Review of a minibinder against a Cajanus cajan Pol polyprotein

The starting design was a 93-residue minibinder that rested mainly its second and third helices on a helical patch of the target, the retrovirus-related Pol polyprotein from transposon TNT 1-94 of Cajanus cajan.

Starting design: SKEPLTKKDLKELRKYLKKAIKEIVKTLPKKNRKKAKKEFEEDMEESIKDIEKGTVEEQRKEISIVFGNVKSHLGKLSEEGQKLRNYLIKKLN

Target, possibly a single domain of the protein: MYELFKMEENESIQTMFERFQTIVNELSFLGRTYDNFDQIDKLLRSLPRKWRPQVTVLRASKDLEKLSLEEMVGLLKVHEMELQQDEAG

A model of the two together, with the target as the first chain:
């Protein structure tokens, strides 16, 4: 489930992150944990193709080992909002 | 005038996107620029192929995504970028 996790095509970043957190929390109760960097790396690999340029920017411009998961999700939400503005008009 | 984009339109798009990629790459740490430029250019070529194969509706969606990404990374579209986006979208609408 964690290894195959992907953002769905018409899913918002918030909904995708809630699904991800549910999986991580269940695994934690079962004794399997993932560190902050592993989770950030996994989320970036889980984004669909239209996110590829933003993933390139984030990997090239941010120190992912020092970035919090909350900060990463916030950056993704900002980019999502900017994309929606262009799609609307 | 719901017309599909022509090869000439895609040539103009590619020319613009190469300029935009150069500007985006300048915002990145120098050590990561070569790899990032390669990744942006590969994504650009894949996007252009998808647009060329697509229906008018698929082309409209892809054009919005492409310009949305440029605007997000640079803060705004240049005058050239804004004019090109408006031309392409008008042709597709």
């Amino acid at each position: 489930m964690y290894e195959l996790f992907k953002m769905e095509e018409n899913e918002s970043i918030q909904t995708m992150f809630e699904r991800f957190q549910t999986i991580v929390n269940e695994l934690s109760f079962l004794g399997r944990t993932y560190d902050n960097f592993d989770q950030i790396d996994k989320l970036l690999r889980s984004l669909p193709r239209k996110w590829r340029p933003q993933v390139t920017v984030l990997r090239a411009s941010k120190d992912l080992e020092k970035l919090s998961l909350e900060e990463m999700v916030g950056l993704l939400k900002v980019h999502e909002m900017e994309l929606q503005q262009d799609e609307a008009g | 005038s719901k017309e599909p984009l022509t090869k000439k339109d895609l040539k103009e798009l590619r020319k613009y996107l190469k300029k935009a990629i150069k500007e985006i790459v300048k915002t990145l740490p120098k050590k990561n620029r070569k790899k990032a430029k390669k990744e942006f250019e590969e994504d650009m070529e894949e996007s252009i192929k998808d647009i060329e194969k697509g229906t008018v509706e698929e082309q409209r969606k892809e054009i919005s995504i492409v310009f949305g990404n440029v605007k997000s990374h640079l803060g705004k579209l240049s005058e050239e970028g804004q004019k090109l986006r408006n031309y392409l979208i008008k042709k597709l609408n």

Residues below are the binder's unless marked as the target's. On helix 2, Asp43, Glu46 and Asp50 formed salt bridges with target Arg49, the first two also reaching target Arg52, while Phe40 lay against target Pro53, Thr56 and Val57. On helix 3, Asn69 and His73 met target Pro53, and Ser72 hydrogen bonded to target His79 and Glu82. In a loop, Leu28 and Pro29 touched target Ala60 and Ser61, respectively.

All structures and outcomes here were computed predictions, not measurements. Each variant was built on the best design so far, and its mutations were kept only if it ranked better.

Proline 29 to alanine with arginine 85 to threonine ranked far worse than the start. Pro29 had rested on target Ser61, and Arg85, on helix 4, had grazed target Asp86 and Gly89. No reliable complex was predicted, which such light contacts do not readily explain.

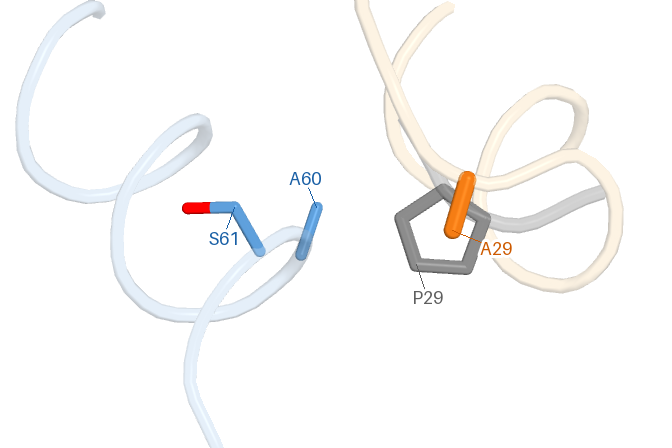
Proline 29 to alanine near target Ala60 and Ser61, with the old side chain gray, the new one orange and target residues blue. Only one of the repeated predictions is pictured each time, with dashes for its possible hydrogen bonds; the description keeps to bonds found in a majority of the models.

With asparagine 32 to phenylalanine and arginine 85 to tyrosine, the modelled interaction became much weaker, and the binder's placement was uncertain. Phenylalanine cannot supply the hydrogen bond that Asn32, on helix 2, made to the backbone of target Ala60, but either new ring could have been responsible.

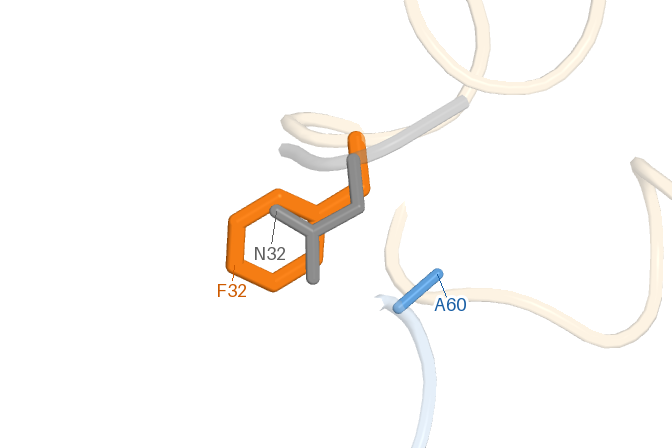
Asparagine 32 to phenylalanine beside target Ala60, overlaid on the earlier pose.

Proline 29 to isoleucine plus glutamate 46 to lysine underperformed badly in silico, again without a dependable pose. Glu46 had paired with target Arg49 and Arg52, so lysine probably turned attraction into repulsion, though the loop mutation may also have contributed.

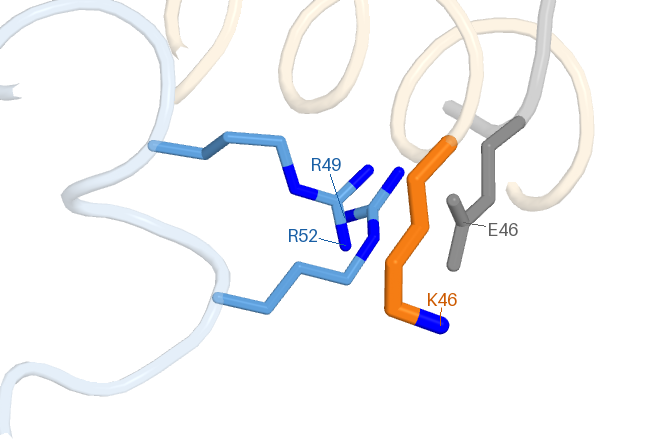
Glutamate 46 to lysine beside target Arg49 and Arg52, overlaid on the earlier pose.

The variant carrying proline 29 to serine and histidine 73 to tyrosine was expected to be a far weaker binder. Ser29 traded contact with target Ser61 for a hydrogen bond to the backbone of target Ala60. Tyr73 kept histidine's packing on target Pro53, Gln54 and Val57 and reached target His79, but Asn69 came off target Pro53, perhaps crowded by the larger ring.

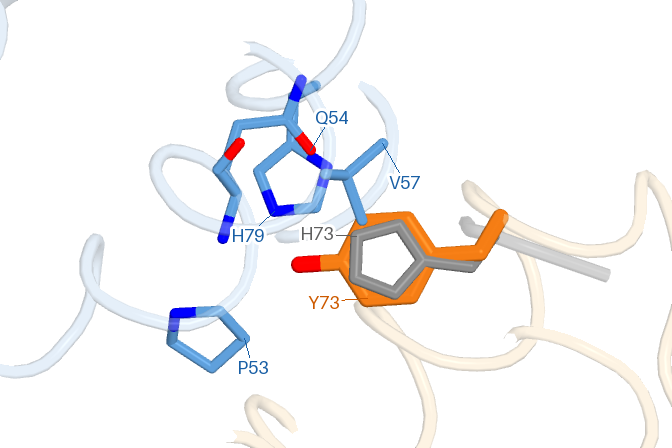
Histidine 73 to tyrosine among target Pro53, Gln54, Val57 and His79.

Asparagine 32 to alanine with histidine 73 to asparagine ranked about level with the start and was not kept. Ala32 still touched target Ala60 without the hydrogen bond, and Asn73 only brushed target Gln54 and Val57. Neither that bond nor the histidine ring appeared essential.

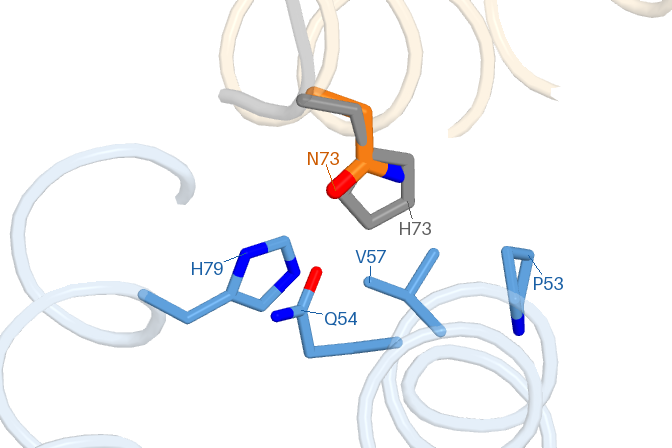
Histidine 73 to asparagine among target Pro53, Gln54, Val57 and His79.

Phenylalanine 40 to alanine and glutamate 62 to arginine sharply weakened the modelled interaction, leaving no trustworthy pose. Alanine removed the ring covering target Pro53, Thr56 and Val57, while arginine put a positive charge on helix 3 where Glu62 had paired with target Arg49. Either could have been costly.

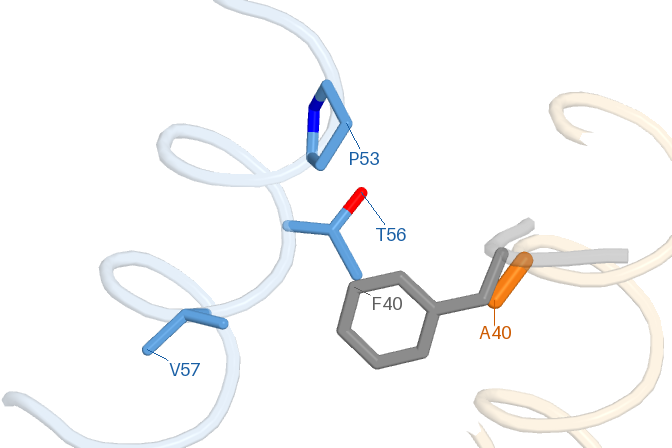
Phenylalanine 40 to alanine by target Pro53, Thr56 and Val57, overlaid on the earlier pose.

Asparagine 69 to phenylalanine with histidine 73 to asparagine ranked better and became the best design so far. Position 69 exchanged hydrogen bonds to the target's Lys50 backbone and His79 for packing across target Pro53, Gln54, Val57 and His79. Asn73 hydrogen bonded to target Gln54 and touched target Val57. Covering this partly nonpolar patch with a ring, beside a smaller neighbour, plausibly outweighed the loss of Glu62's salt bridge.

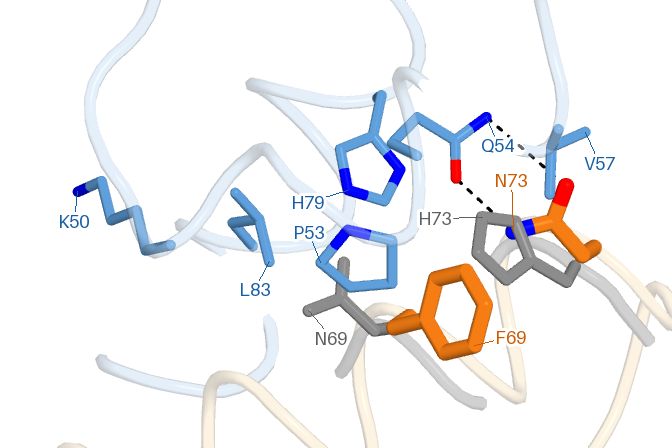
Asparagine 69 to phenylalanine and histidine 73 to asparagine, with target Pro53, Gln54, Val57 and His79.

Against that design, glutamate 46 to histidine plus phenylalanine 69 to leucine ranked far worse. The binder could not be placed with confidence. It had given up both an acid facing target Arg49 and Arg52 and the broad ring at 69, so the causes could not be separated.

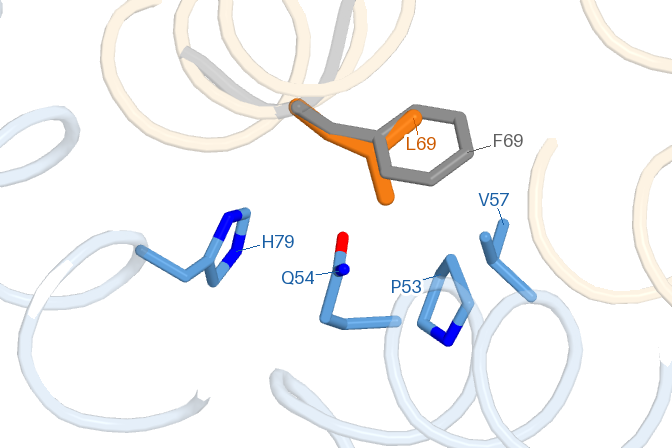
Phenylalanine 69 to leucine near target Pro53, Gln54, Val57 and His79.

Phenylalanine 40 to leucine and aspartate 43 to asparagine together outperformed the best design so far in silico, and both were carried forward. Leu40 covered target Pro53, Thr56 and Val57 as the ring had. Asn43 stayed on target Pro53 without the salt bridge to target Arg52, and Leu28 gained target Ser61. The smaller leucine may have let the helix settle more comfortably, though the contacts offer no clear explanation.

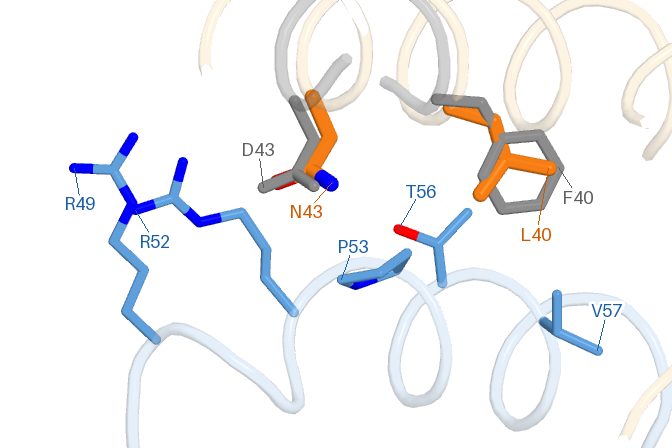
Phenylalanine 40 to leucine and aspartate 43 to asparagine, with target Arg49, Arg52, Pro53, Thr56 and Val57.

Leucine 40 to methionine with phenylalanine 69 to methionine was predicted to give a much weaker binder. Met40 lost target Pro53, while Met69 held only that residue, releasing target Gln54, Val57 and His79. The flexible chains apparently covered the central patch poorly, and new contacts with the target's arginines did not compensate.

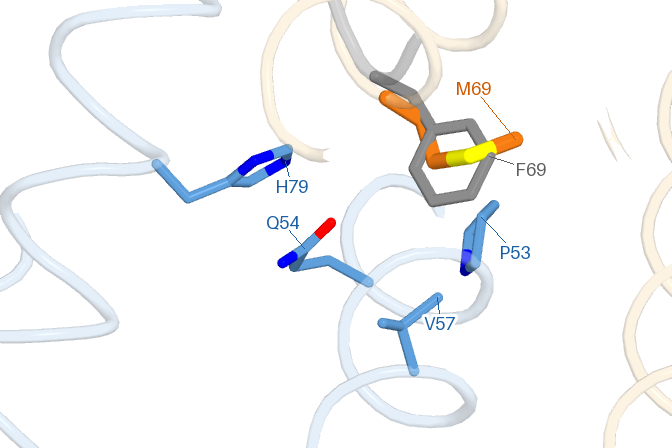
Phenylalanine 69 to methionine near target Pro53, Gln54, Val57 and His79.

After leucine 40 to phenylalanine and lysine 71 to glutamate, the modelled interaction was far weaker. Phe40 touched the same residues as leucine. On helix 3, Lys71 had only skimmed target Glu82 and Gln85, whereas Glu71 sat near the like charge of target Asp86. Phe69 also lost target Gln54 and His79, possibly through that repulsion or the added bulk at 40.

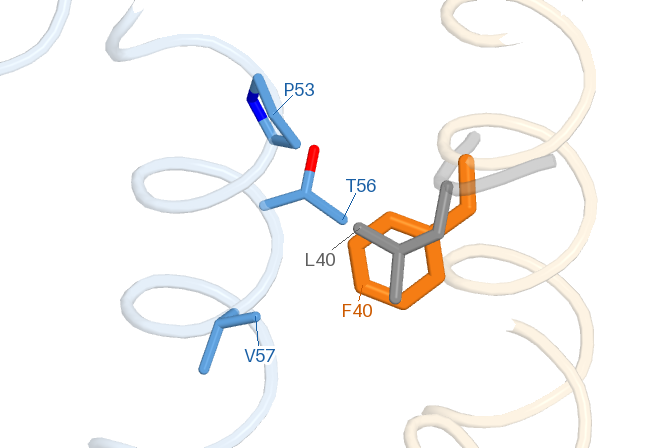
Leucine 40 to phenylalanine against target Pro53, Thr56 and Val57.

Leucine 40 to phenylalanine, paired with asparagine 43 to histidine, ranked worse. His43 kept target Pro53 and added packing on target Arg52 and a hydrogen bond to target Thr56, but Phe40 lost target Pro53. The two rings, a helical turn apart, may have competed for space.

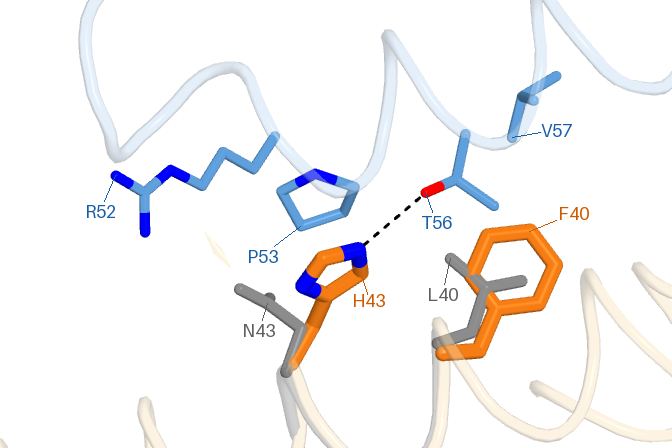
Leucine 40 to phenylalanine and asparagine 43 to histidine, with target Arg52, Pro53, Thr56 and Val57.

Asparagine 73 to leucine with arginine 85 to lysine underperformed by a wide margin in silico. Lys85 preserved the salt bridge that Arg85 had by then formed with target Asp86. Leu73 lost the hydrogen bond to target Gln54 and spread onto target Pro53, while Phe69 left target Pro53, Val57 and His79 for target Lys50. Leucine seemed to have displaced the ring from its site.

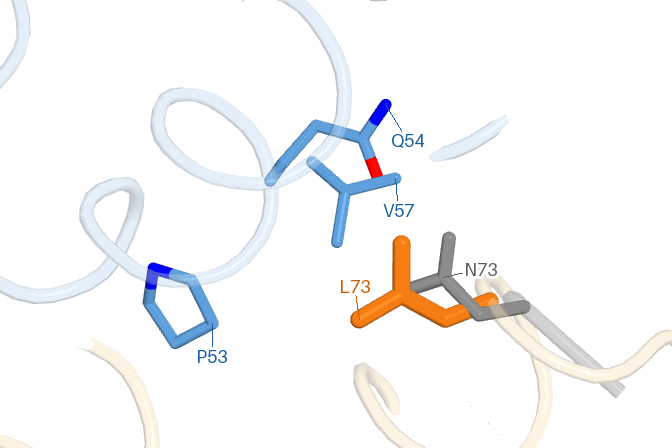
Asparagine 73 to leucine against target Pro53, Gln54 and Val57.

Leucine 28 to alanine plus phenylalanine 69 to isoleucine ranked far worse. Ala28 still touched target Ala60 and Ser61, whereas Ile69 kept target Pro53 and His79 but missed target Gln54 and Val57. This suggests that isoleucine lacked the ring's reach, although the smaller loop residue could also have mattered.

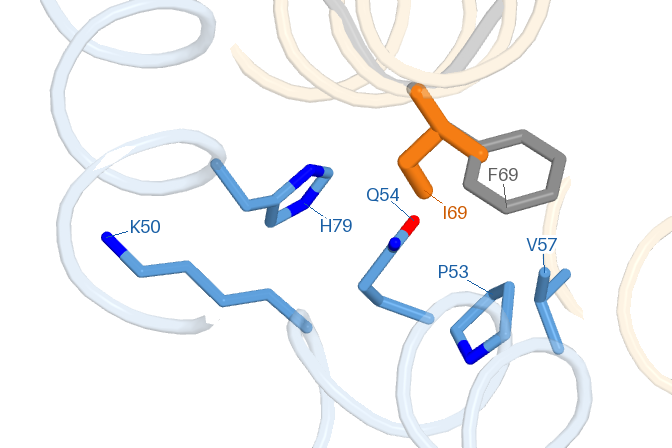
Phenylalanine 69 to isoleucine near target Lys50, Pro53, Gln54, Val57 and His79.

Serine 47 to aspartate with glycine 68 to valine was expected to give a stronger binder, and this became the best design so far. Ser47, on helix 2, no longer had a steady partner, but Asp47 formed a salt bridge with target Arg49. On helix 3, Val68 packed against target Glu82, Leu83 and Asp86, which glycine had hardly reached, and Ile65 gained target Leu83. Matching a charge and filling a gap could both have helped, even as Phe69 and Ser72 let go of target His79.

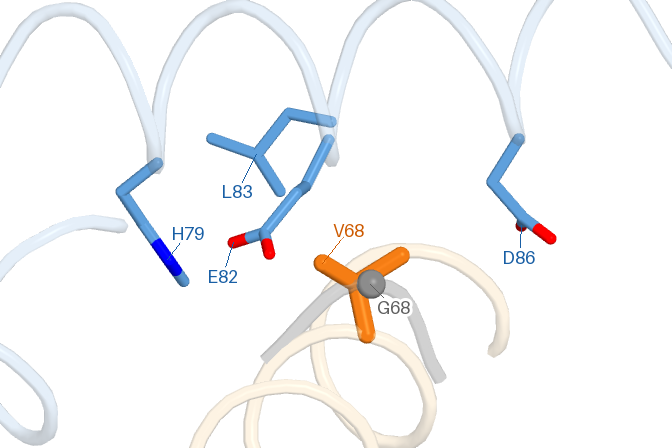
Glycine 68 to valine beside target His79, Glu82, Leu83 and Asp86.

Leucine 40 to methionine and serine 72 to threonine made the modelled interaction much weaker. Met40 left target Pro53 and only grazed target Thr56 and Val57. Thr72 hydrogen bonded to target His79 in place of target Glu82, and both Asn43 and Asp47 lost target Arg49, suggesting that these conservative mutations shifted the wider interface.

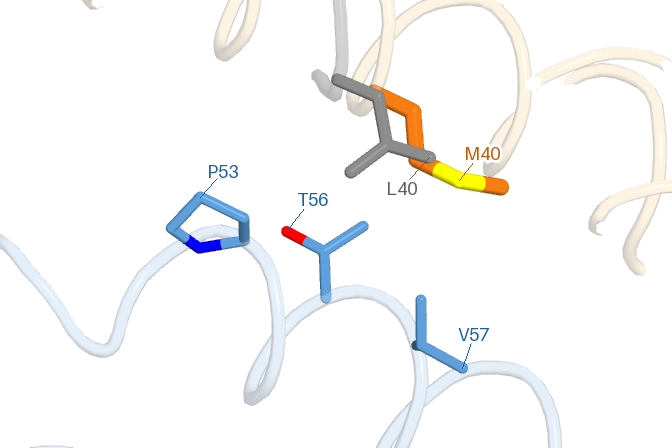
Leucine 40 to methionine near target Pro53, Thr56 and Val57.

Alanine 36 to proline with glutamate 39 to leucine left the ranking essentially unchanged, and neither was kept. On helix 2, Pro36 rested on target Ala60, which alanine had scarcely met, and Leu39 lay against target Thr56 without glutamate's hydrogen bond. Either this edge was tolerant, or gains and losses cancelled.

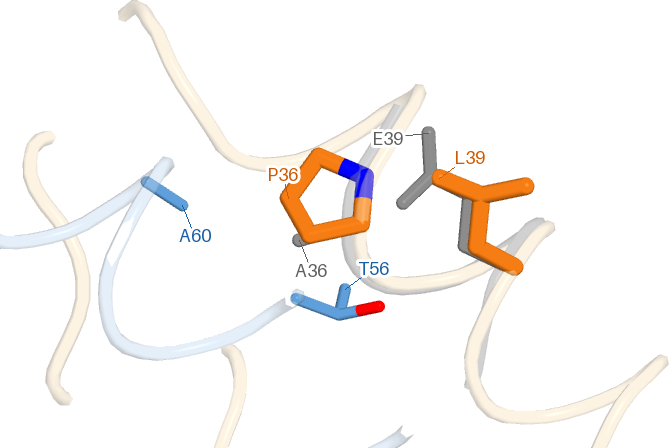
Alanine 36 to proline and glutamate 39 to leucine, with target Thr56 and Ala60.

Leucine 28 to lysine plus phenylalanine 69 to tyrosine ranked far worse and yielded no credible complex. Lysine brought a charge to where leucine had covered target Ala60 and Ser61, and tyrosine added a hydroxyl to the ring that had lain on target Pro53, Gln54 and Val57. Burying either polar group may have been unfavorable.

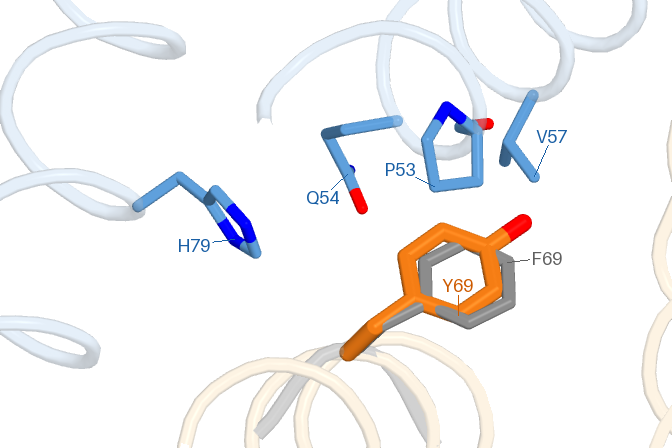
Phenylalanine 69 to tyrosine by target Pro53, Gln54, Val57 and His79, overlaid on the earlier pose.

The best design overall combined phenylalanine 40 to leucine, aspartate 43 to asparagine, serine 47 to aspartate, glycine 68 to valine, asparagine 69 to phenylalanine and histidine 73 to asparagine. It ranked far better than the start, and its interface was predicted with confidence.

Final design: SKEPLTKKDLKELRKYLKKAIKEIVKTLPKKNRKKAKKELEENMEEDIKDIEKGTVEEQRKEISIVFVFVKSNLGKLSEEGQKLRNYLIKKLN

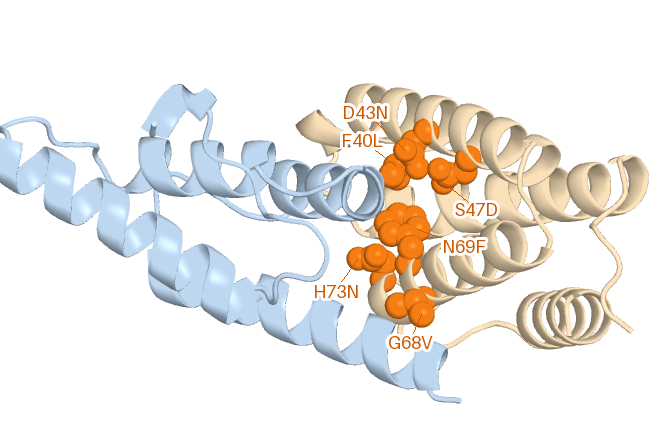
The final complex, with the target pale blue, the binder pale orange and side chains that differ from the start as orange spheres.

For this target, the predictions favor nonpolar cover over its Pro53 and Val57, supplied by leucine at binder position 40 and phenylalanine at 69, with modest polar neighbours in Asn43, Ser72 and Asn73. They also favor acids at 46, 47 and 50 facing the target's Arg49 and Arg52 patch, a compact nonpolar residue at 68 against target Leu83, and retaining Leu28 by target Ala60 and Arg85 by target Asp86. Because mutations came in pairs, each individual preference is an inference. The predictions argue against methionine or alanine at 40, aliphatic residues, methionine or tyrosine at 69, leucine or tyrosine at 73, and replacing Pro29. They also disfavor positive charge facing the target's arginines and negative charge beside its Asp86.